A nanobody against an actinomycete glutaredoxin

A tryptophan in a surface loop marked the site on the target, a glutaredoxin from Actinomycetes. In the starting complex, side chains from both the framework and the binding loops of a nanobody gathered around it. All structures and binding effects described here, however plausible, were computed and not measured.

Target sequence: MSPIFRRTDRRTEKKAPQDRLVTLIGKPGCHLCDDARAVIERVCGELGATWEEKDITQDEELYRKYWEQIPVVLVDGAQHDFWRVAEDRLRRALTD

Starting nanobody: QVQLVESGGGLVQAGGSLRLSCAASGISLSYYDVGWYRQAPGKERELVAGILSGIDSTYYADSVKGRFTISRDNAKNTVYLQMNSLKPEDTAVYYCAAVLHSYRPALYWGQGTQVTVSS

Residues are numbered sequentially along each chain, not by an antibody scheme. The tryptophan, target W67, touched binder D33, Y37, L47 and V99. Binder L47, L52 and Y59 lay against target Y63, while salt bridges joined binder D33 to target K27 and binder K65 to target E60. Each mutant was made from the best design so far and compared with it, and only improvements were carried forward.

The first mutant combined H to Y at position 101 with R to K at position 104, both in CDR3. H101 had hydrogen-bonded to the backbone of target W67 and rested on I70, while R104 only grazed target R84. The pair rendered the binder far less potent in predicted binding. No reliable pose emerged. The larger tyrosine may have fitted poorly, but the two effects could not be separated.

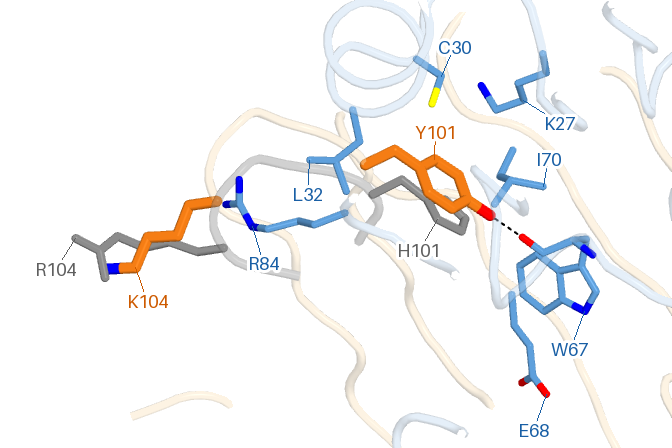
H to Y at position 101 and R to K at position 104, with old side chains gray, new ones orange and target residues, including W67, I70 and R84, blue. Each close-up shows one of several predicted models, with close polar atoms joined by dashes; the text follows the consensus of the predictions, so the two can differ.

H to N at position 101 changed the same histidine, beside target W67 and I70, on its own. The replacement was predicted to be affinity-enhancing and was kept. N101 made only light contact with target K27, C30, H31, L32 and I70, but binder L47 now reached target R64 and binder L107 reached target W83. A smaller polar residue may have let the surrounding surfaces settle closer.

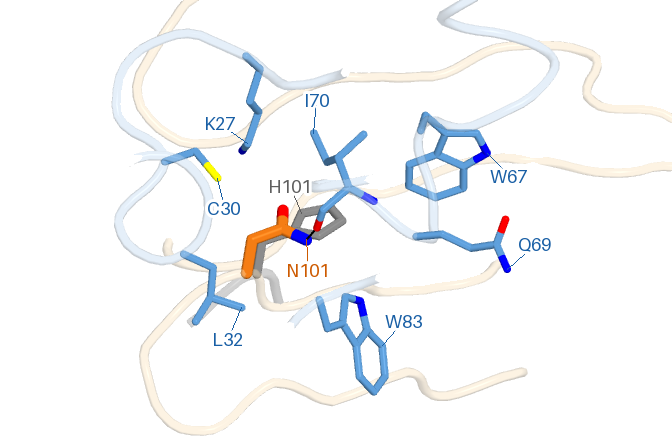
H to N at position 101, among target K27, C30, L32, W67 and I70.

P to E at position 105 removed a CDR3 proline that lay against target L32 and W83. It seemed to diminish computed affinity. The glutamate touched W83 but not L32, and binder Y103 lost its backbone hydrogen bond to target R84. A flexible, charged side chain was probably a poorer match for this nonpolar patch.

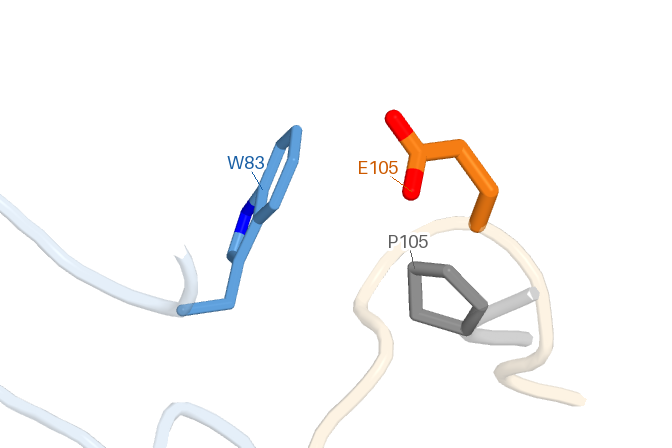
P to E at position 105 beside target W83, with the old binder laid onto the new pose.

A to W at position 106 enlarged a CDR3 residue that just brushed target W83. For this mutant, the predicted strength of binding shrank. The tryptophan made no more of that contact than alanine had, so its bulk apparently bought nothing. Binder I51 and L52 gained contacts with target Y63 and I56, respectively, which left the decline unexplained.

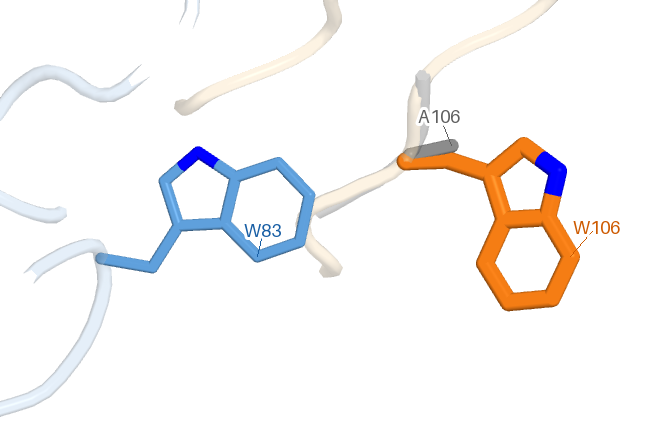
A to W at position 106, with target W83.

L to N at position 52 altered a CDR2 leucine that leaned on target K27 and Y63. It left the binder much less potent in modelled binding. The complex could not be placed with confidence. An amide of similar size presumably could not supply the hydrophobic surface that suited the tyrosine ring and the lysine's carbon chain.

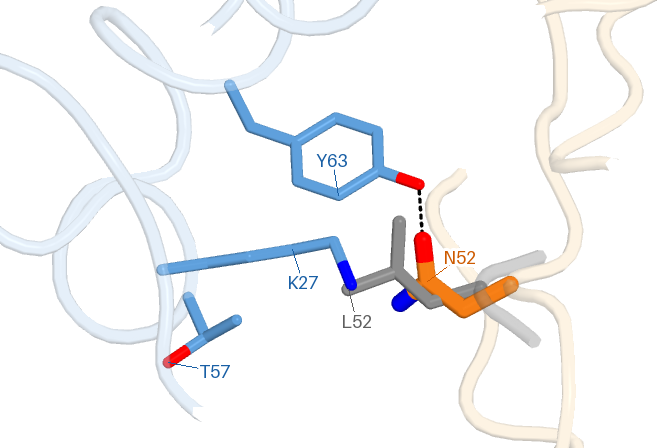
L to N at position 52, near target K27, T57 and Y63.

R to P at position 104 replaced the CDR3 arginine that had scarcely met target R84. The prediction classed it as affinity-enhancing, and it joined N101 in the best design so far. The proline had no steady target contact, but binder N101 gained a backbone-to-backbone hydrogen bond with target L32 and contact with C30. Binder Y103 settled on target L32 and gave up its bond to R84. Proline restricts the backbone, and may have held the loop in a shape that served its neighbours.

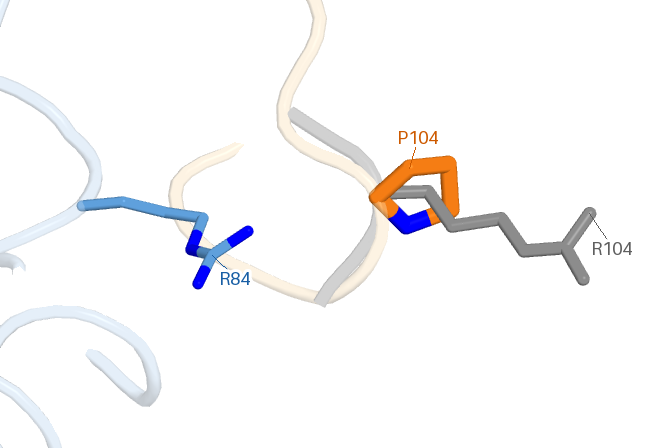
R to P at position 104, with target R84.

S to R at position 102 lengthened a CDR3 residue that rested on target H31. It appeared to leave predicted affinity intact, and serine stayed. The arginine kept the H31 contact, while binder Y103 lost its hydrogen bond and packing with target D35, suggesting that these mattered little or were compensated.

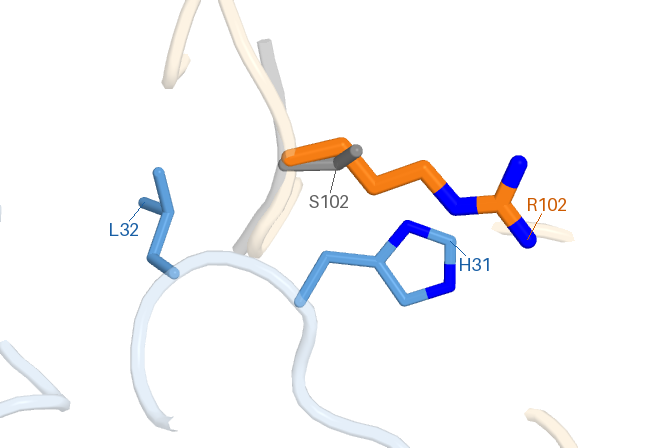
S to R at position 102, beside target H31 and L32.

G to K at position 50 added a side chain in CDR2 where glycine had hardly reached target Y63. The computed strength of binding shrank sharply, and no dependable pose was found. A long, charged residue probably could not be accommodated against the aromatic surface of target Y63 and W67.

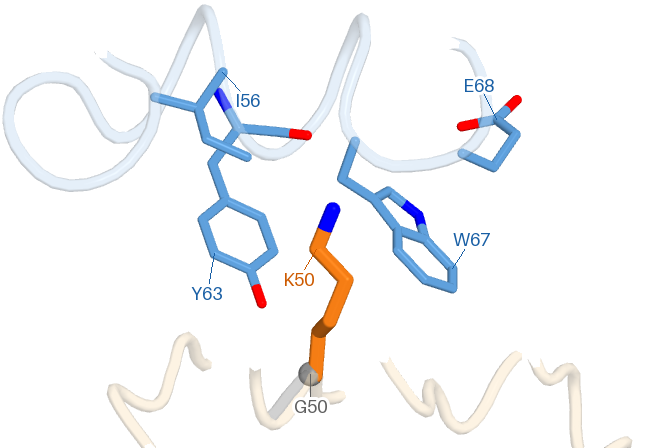
G to K at position 50, laid onto the earlier design's pose near target I56, Y63, W67 and E68.

Another mutant paired N to L at position 101 with L to F at position 107. By now N101 touched target C30 and I70, shared backbone hydrogen bonds with H31 and L32, and bonded to the backbone of I70. Binder L107 lay on target W83. Together the replacements made the binder far less potent in predicted binding. L101 kept only its packing against target I70, and F107 met target E68 in place of W83. The lost hydrogen bonds were a plausible cost, though either replacement could have contributed.

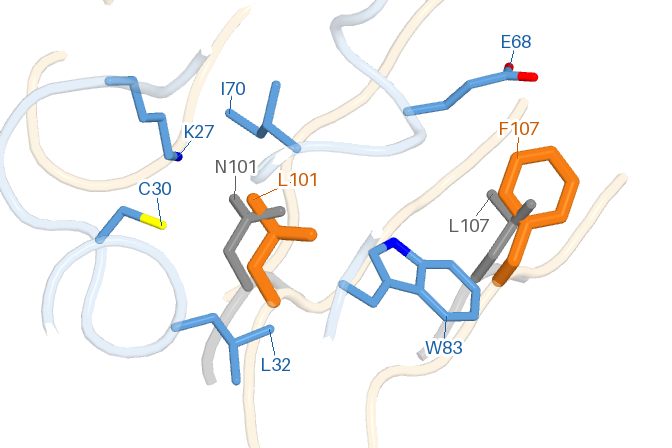
N to L at position 101 and L to F at position 107, with target C30, L32, E68, I70 and W83.

S to I at position 102 put a branched hydrophobic residue in place of the serine on target H31. It was computed to be affinity-reducing. The H31 contact remained, but binder Y103 parted from both target D35 and L32. Since arginine had been tolerated here, branching close to the backbone was a likelier cause than size.

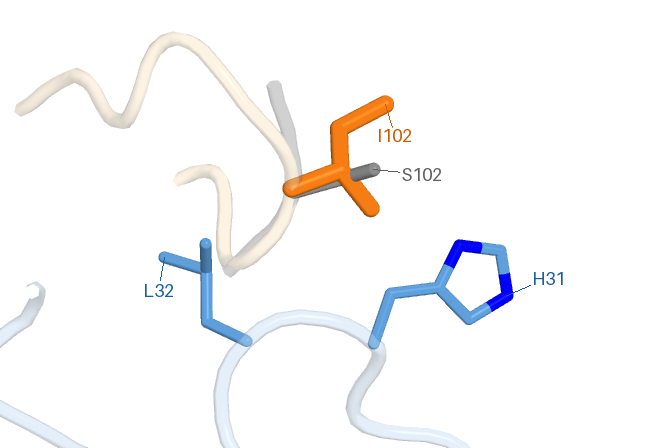
S to I at position 102, beside target H31 and L32.

N to R at position 101 exchanged the residue that sat against target C30 and bonded to the backbone of H31, L32 and I70. This seemed to lower modelled affinity. Arginine preserved those contacts and added a bond to the backbone of target W67, but brought its positive charge near target K27. Binder Y37 also lost its hydrogen bond to W67. Repulsion and crowding may have outweighed the gain.

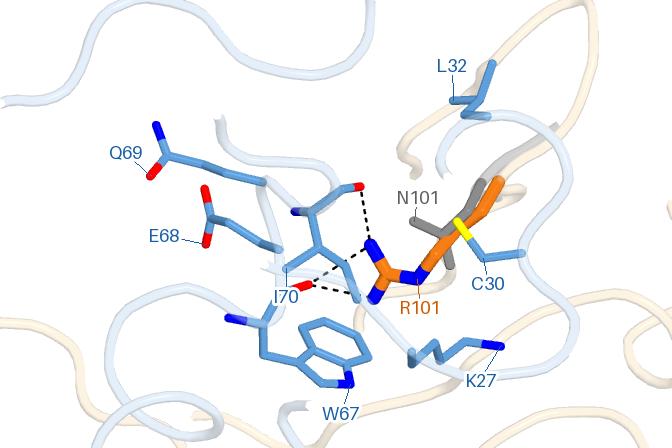
N to R at position 101, among target K27, C30, L32, W67 and I70.

G to V at position 50 came together with A to L at position 97. The glycine had only skimmed target Y63, and the CDR3 alanine touched target W67. The predicted strength of binding grew, and both replacements were carried forward. V50 pressed against target Y63 and W67, L97 against W67 and E68, and binder S57 gained a hydrogen bond to Y63. Modest hydrophobic side chains probably filled space around the rings without the length and charge that lysine had brought to position 50, although neither was tested alone.

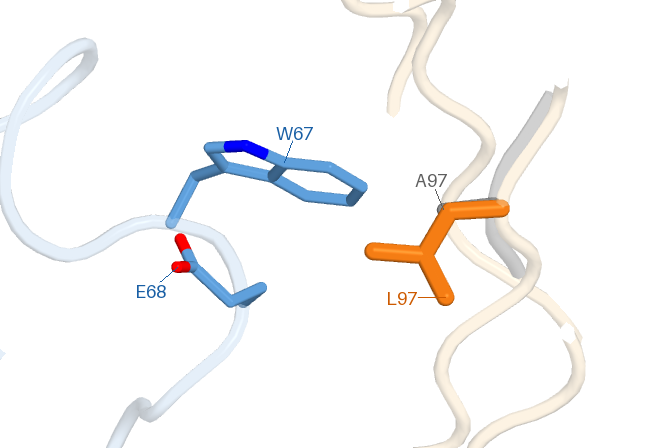
A to L at position 97, with target W67 and E68.

L to F at position 107 was then made singly, changing the CDR3 leucine on target W83. It rendered the binder much less potent in computed binding. The pose shifted, F107 lay on target F82, and binder N101 lost its hydrogen bonds with target K27 and L32. In both mutants that carried it, phenylalanine left W83, suggesting that the rigid ring did not fit where leucine had.

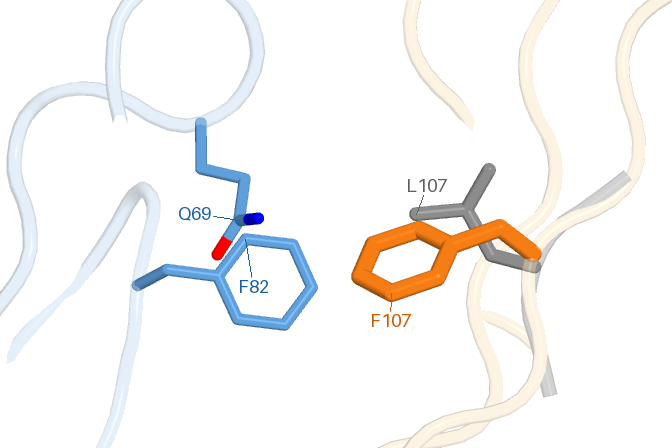
L to F at position 107 near target Q69 and F82, with the old binder laid onto the new pose.

G to P at position 35 changed a CDR1 glycine in faint contact with target W67. The prediction was strongly affinity-reducing, with no trustworthy pose. Proline lacks a backbone amide hydrogen and may have distorted the strand bearing binder D33 and Y37.

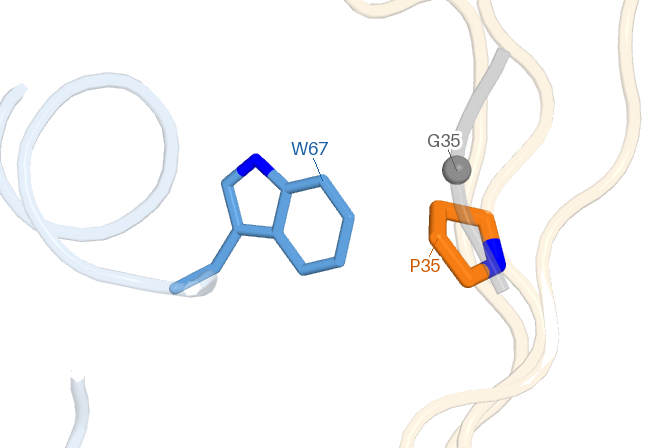
G to P at position 35, with target W67.

S to E at position 57 replaced a CDR2 serine that touched target T57 and hydrogen-bonded to target Y63 through both backbone and side chain. It seemed to diminish predicted affinity greatly. The nanobody took a different pose, in which the glutamate had no lasting partner. The bonds to Y63 probably depended on a short side chain.

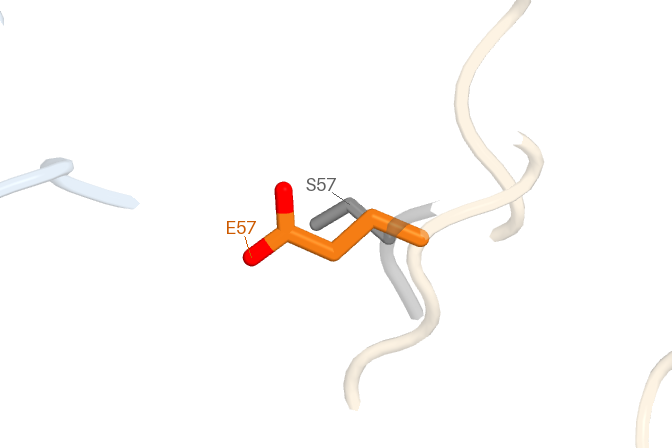
S to E at position 57, with the old binder laid onto the new pose and no target residue near enough to draw.

P to Q at position 105 removed the proline that now lay against target L32, W83 and R84. The modelled strength of binding fell steeply. In a shifted pose, glutamine hydrogen-bonded to target D81, and binder N101 lost its bonds with target K27 and L32. As both glutamate and its neutral counterpart had fared worse, the likely cost was loss of the compact ring rather than charge alone.

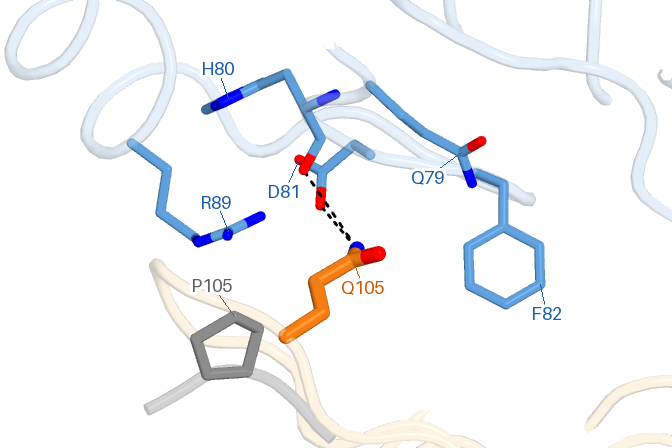
P to Q at position 105 near target H80, D81 and F82, with the old binder laid onto the new pose.

S to Q at position 57 substituted an amide for the serine beside target T57 and Y63. It made the binder far less potent in predicted binding. The pose moved, glutamine found no steady contact, and binder I55 and Y59 left target P28 and E60, respectively. Taken with the glutamate result, this pointed to excess length or the missing hydroxyl.

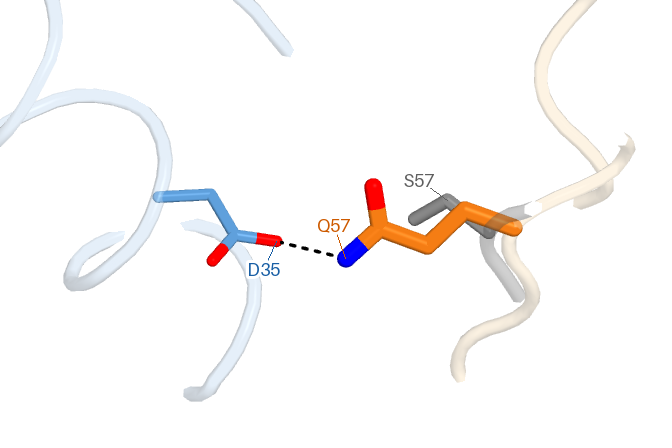
S to Q at position 57 near target D35, with the old binder laid onto the new pose.

G to R at position 35 was combined with S to G at position 53, in CDR2. The old residues had lightly touched target W67 and K27, respectively. The pair was predicted to be severely affinity-reducing and gave no reliable pose. Arginine may have crowded W67, in keeping with a need for glycine at position 35, but the other replacement could have shared the blame.

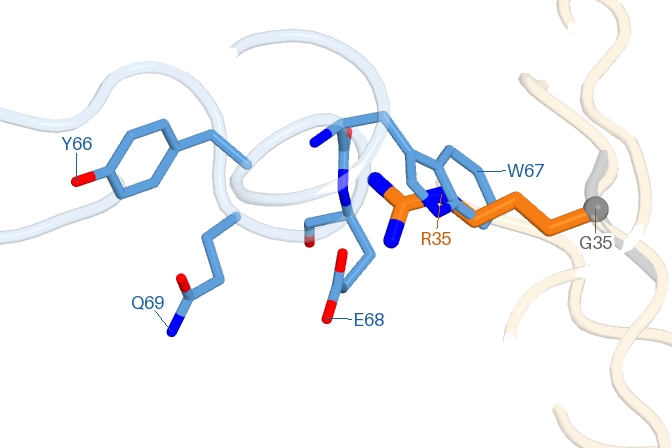
G to R at position 35, laid onto the earlier design's pose near target Y66, W67, E68 and Q69.

The best design overall carried G to V at position 50, A to L at position 97, H to N at position 101 and R to P at position 104. It was predicted to bind far better than the starting nanobody, with a confidently modelled interface.

Final nanobody: QVQLVESGGGLVQAGGSLRLSCAASGISLSYYDVGWYRQAPGKERELVAVILSGIDSTYYADSVKGRFTISRDNAKNTVYLQMNSLKPEDTAVYYCLAVLNSYPPALYWGQGTQVTVSS

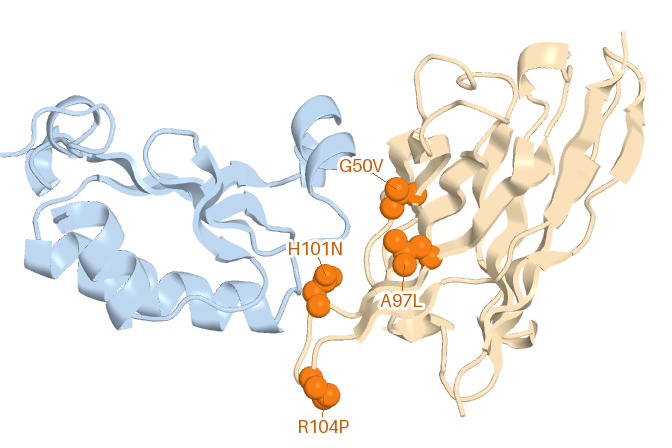
The whole final complex, with the target pale blue, the binder pale orange and side chains that differ from the start as orange spheres.

The predictions favored a binder that enclosed target W67 and Y63 with aromatic and moderately sized hydrophobic side chains: Y37, L47, V50, L52, Y59, L97 and V99. Short polar residues suited the nearby hydrogen-bonding sites, with serine at position 57 for target Y63 and asparagine at position 101 for target K27 and the backbone of L32 and I70. The salt bridges from binder D33 and K65 persisted but were never tested. In CDR3, the predictions favored proline at position 104, apparently for loop shape, and proline at 105 and leucine at 107 against target W83.

They disfavored long side chains at binder position 57, positive charge at 50 or 101, polar replacements at 52 or 105, isoleucine at 102, aromatic bulk at 106 or 107, and the mutants that gave up glycine at 35.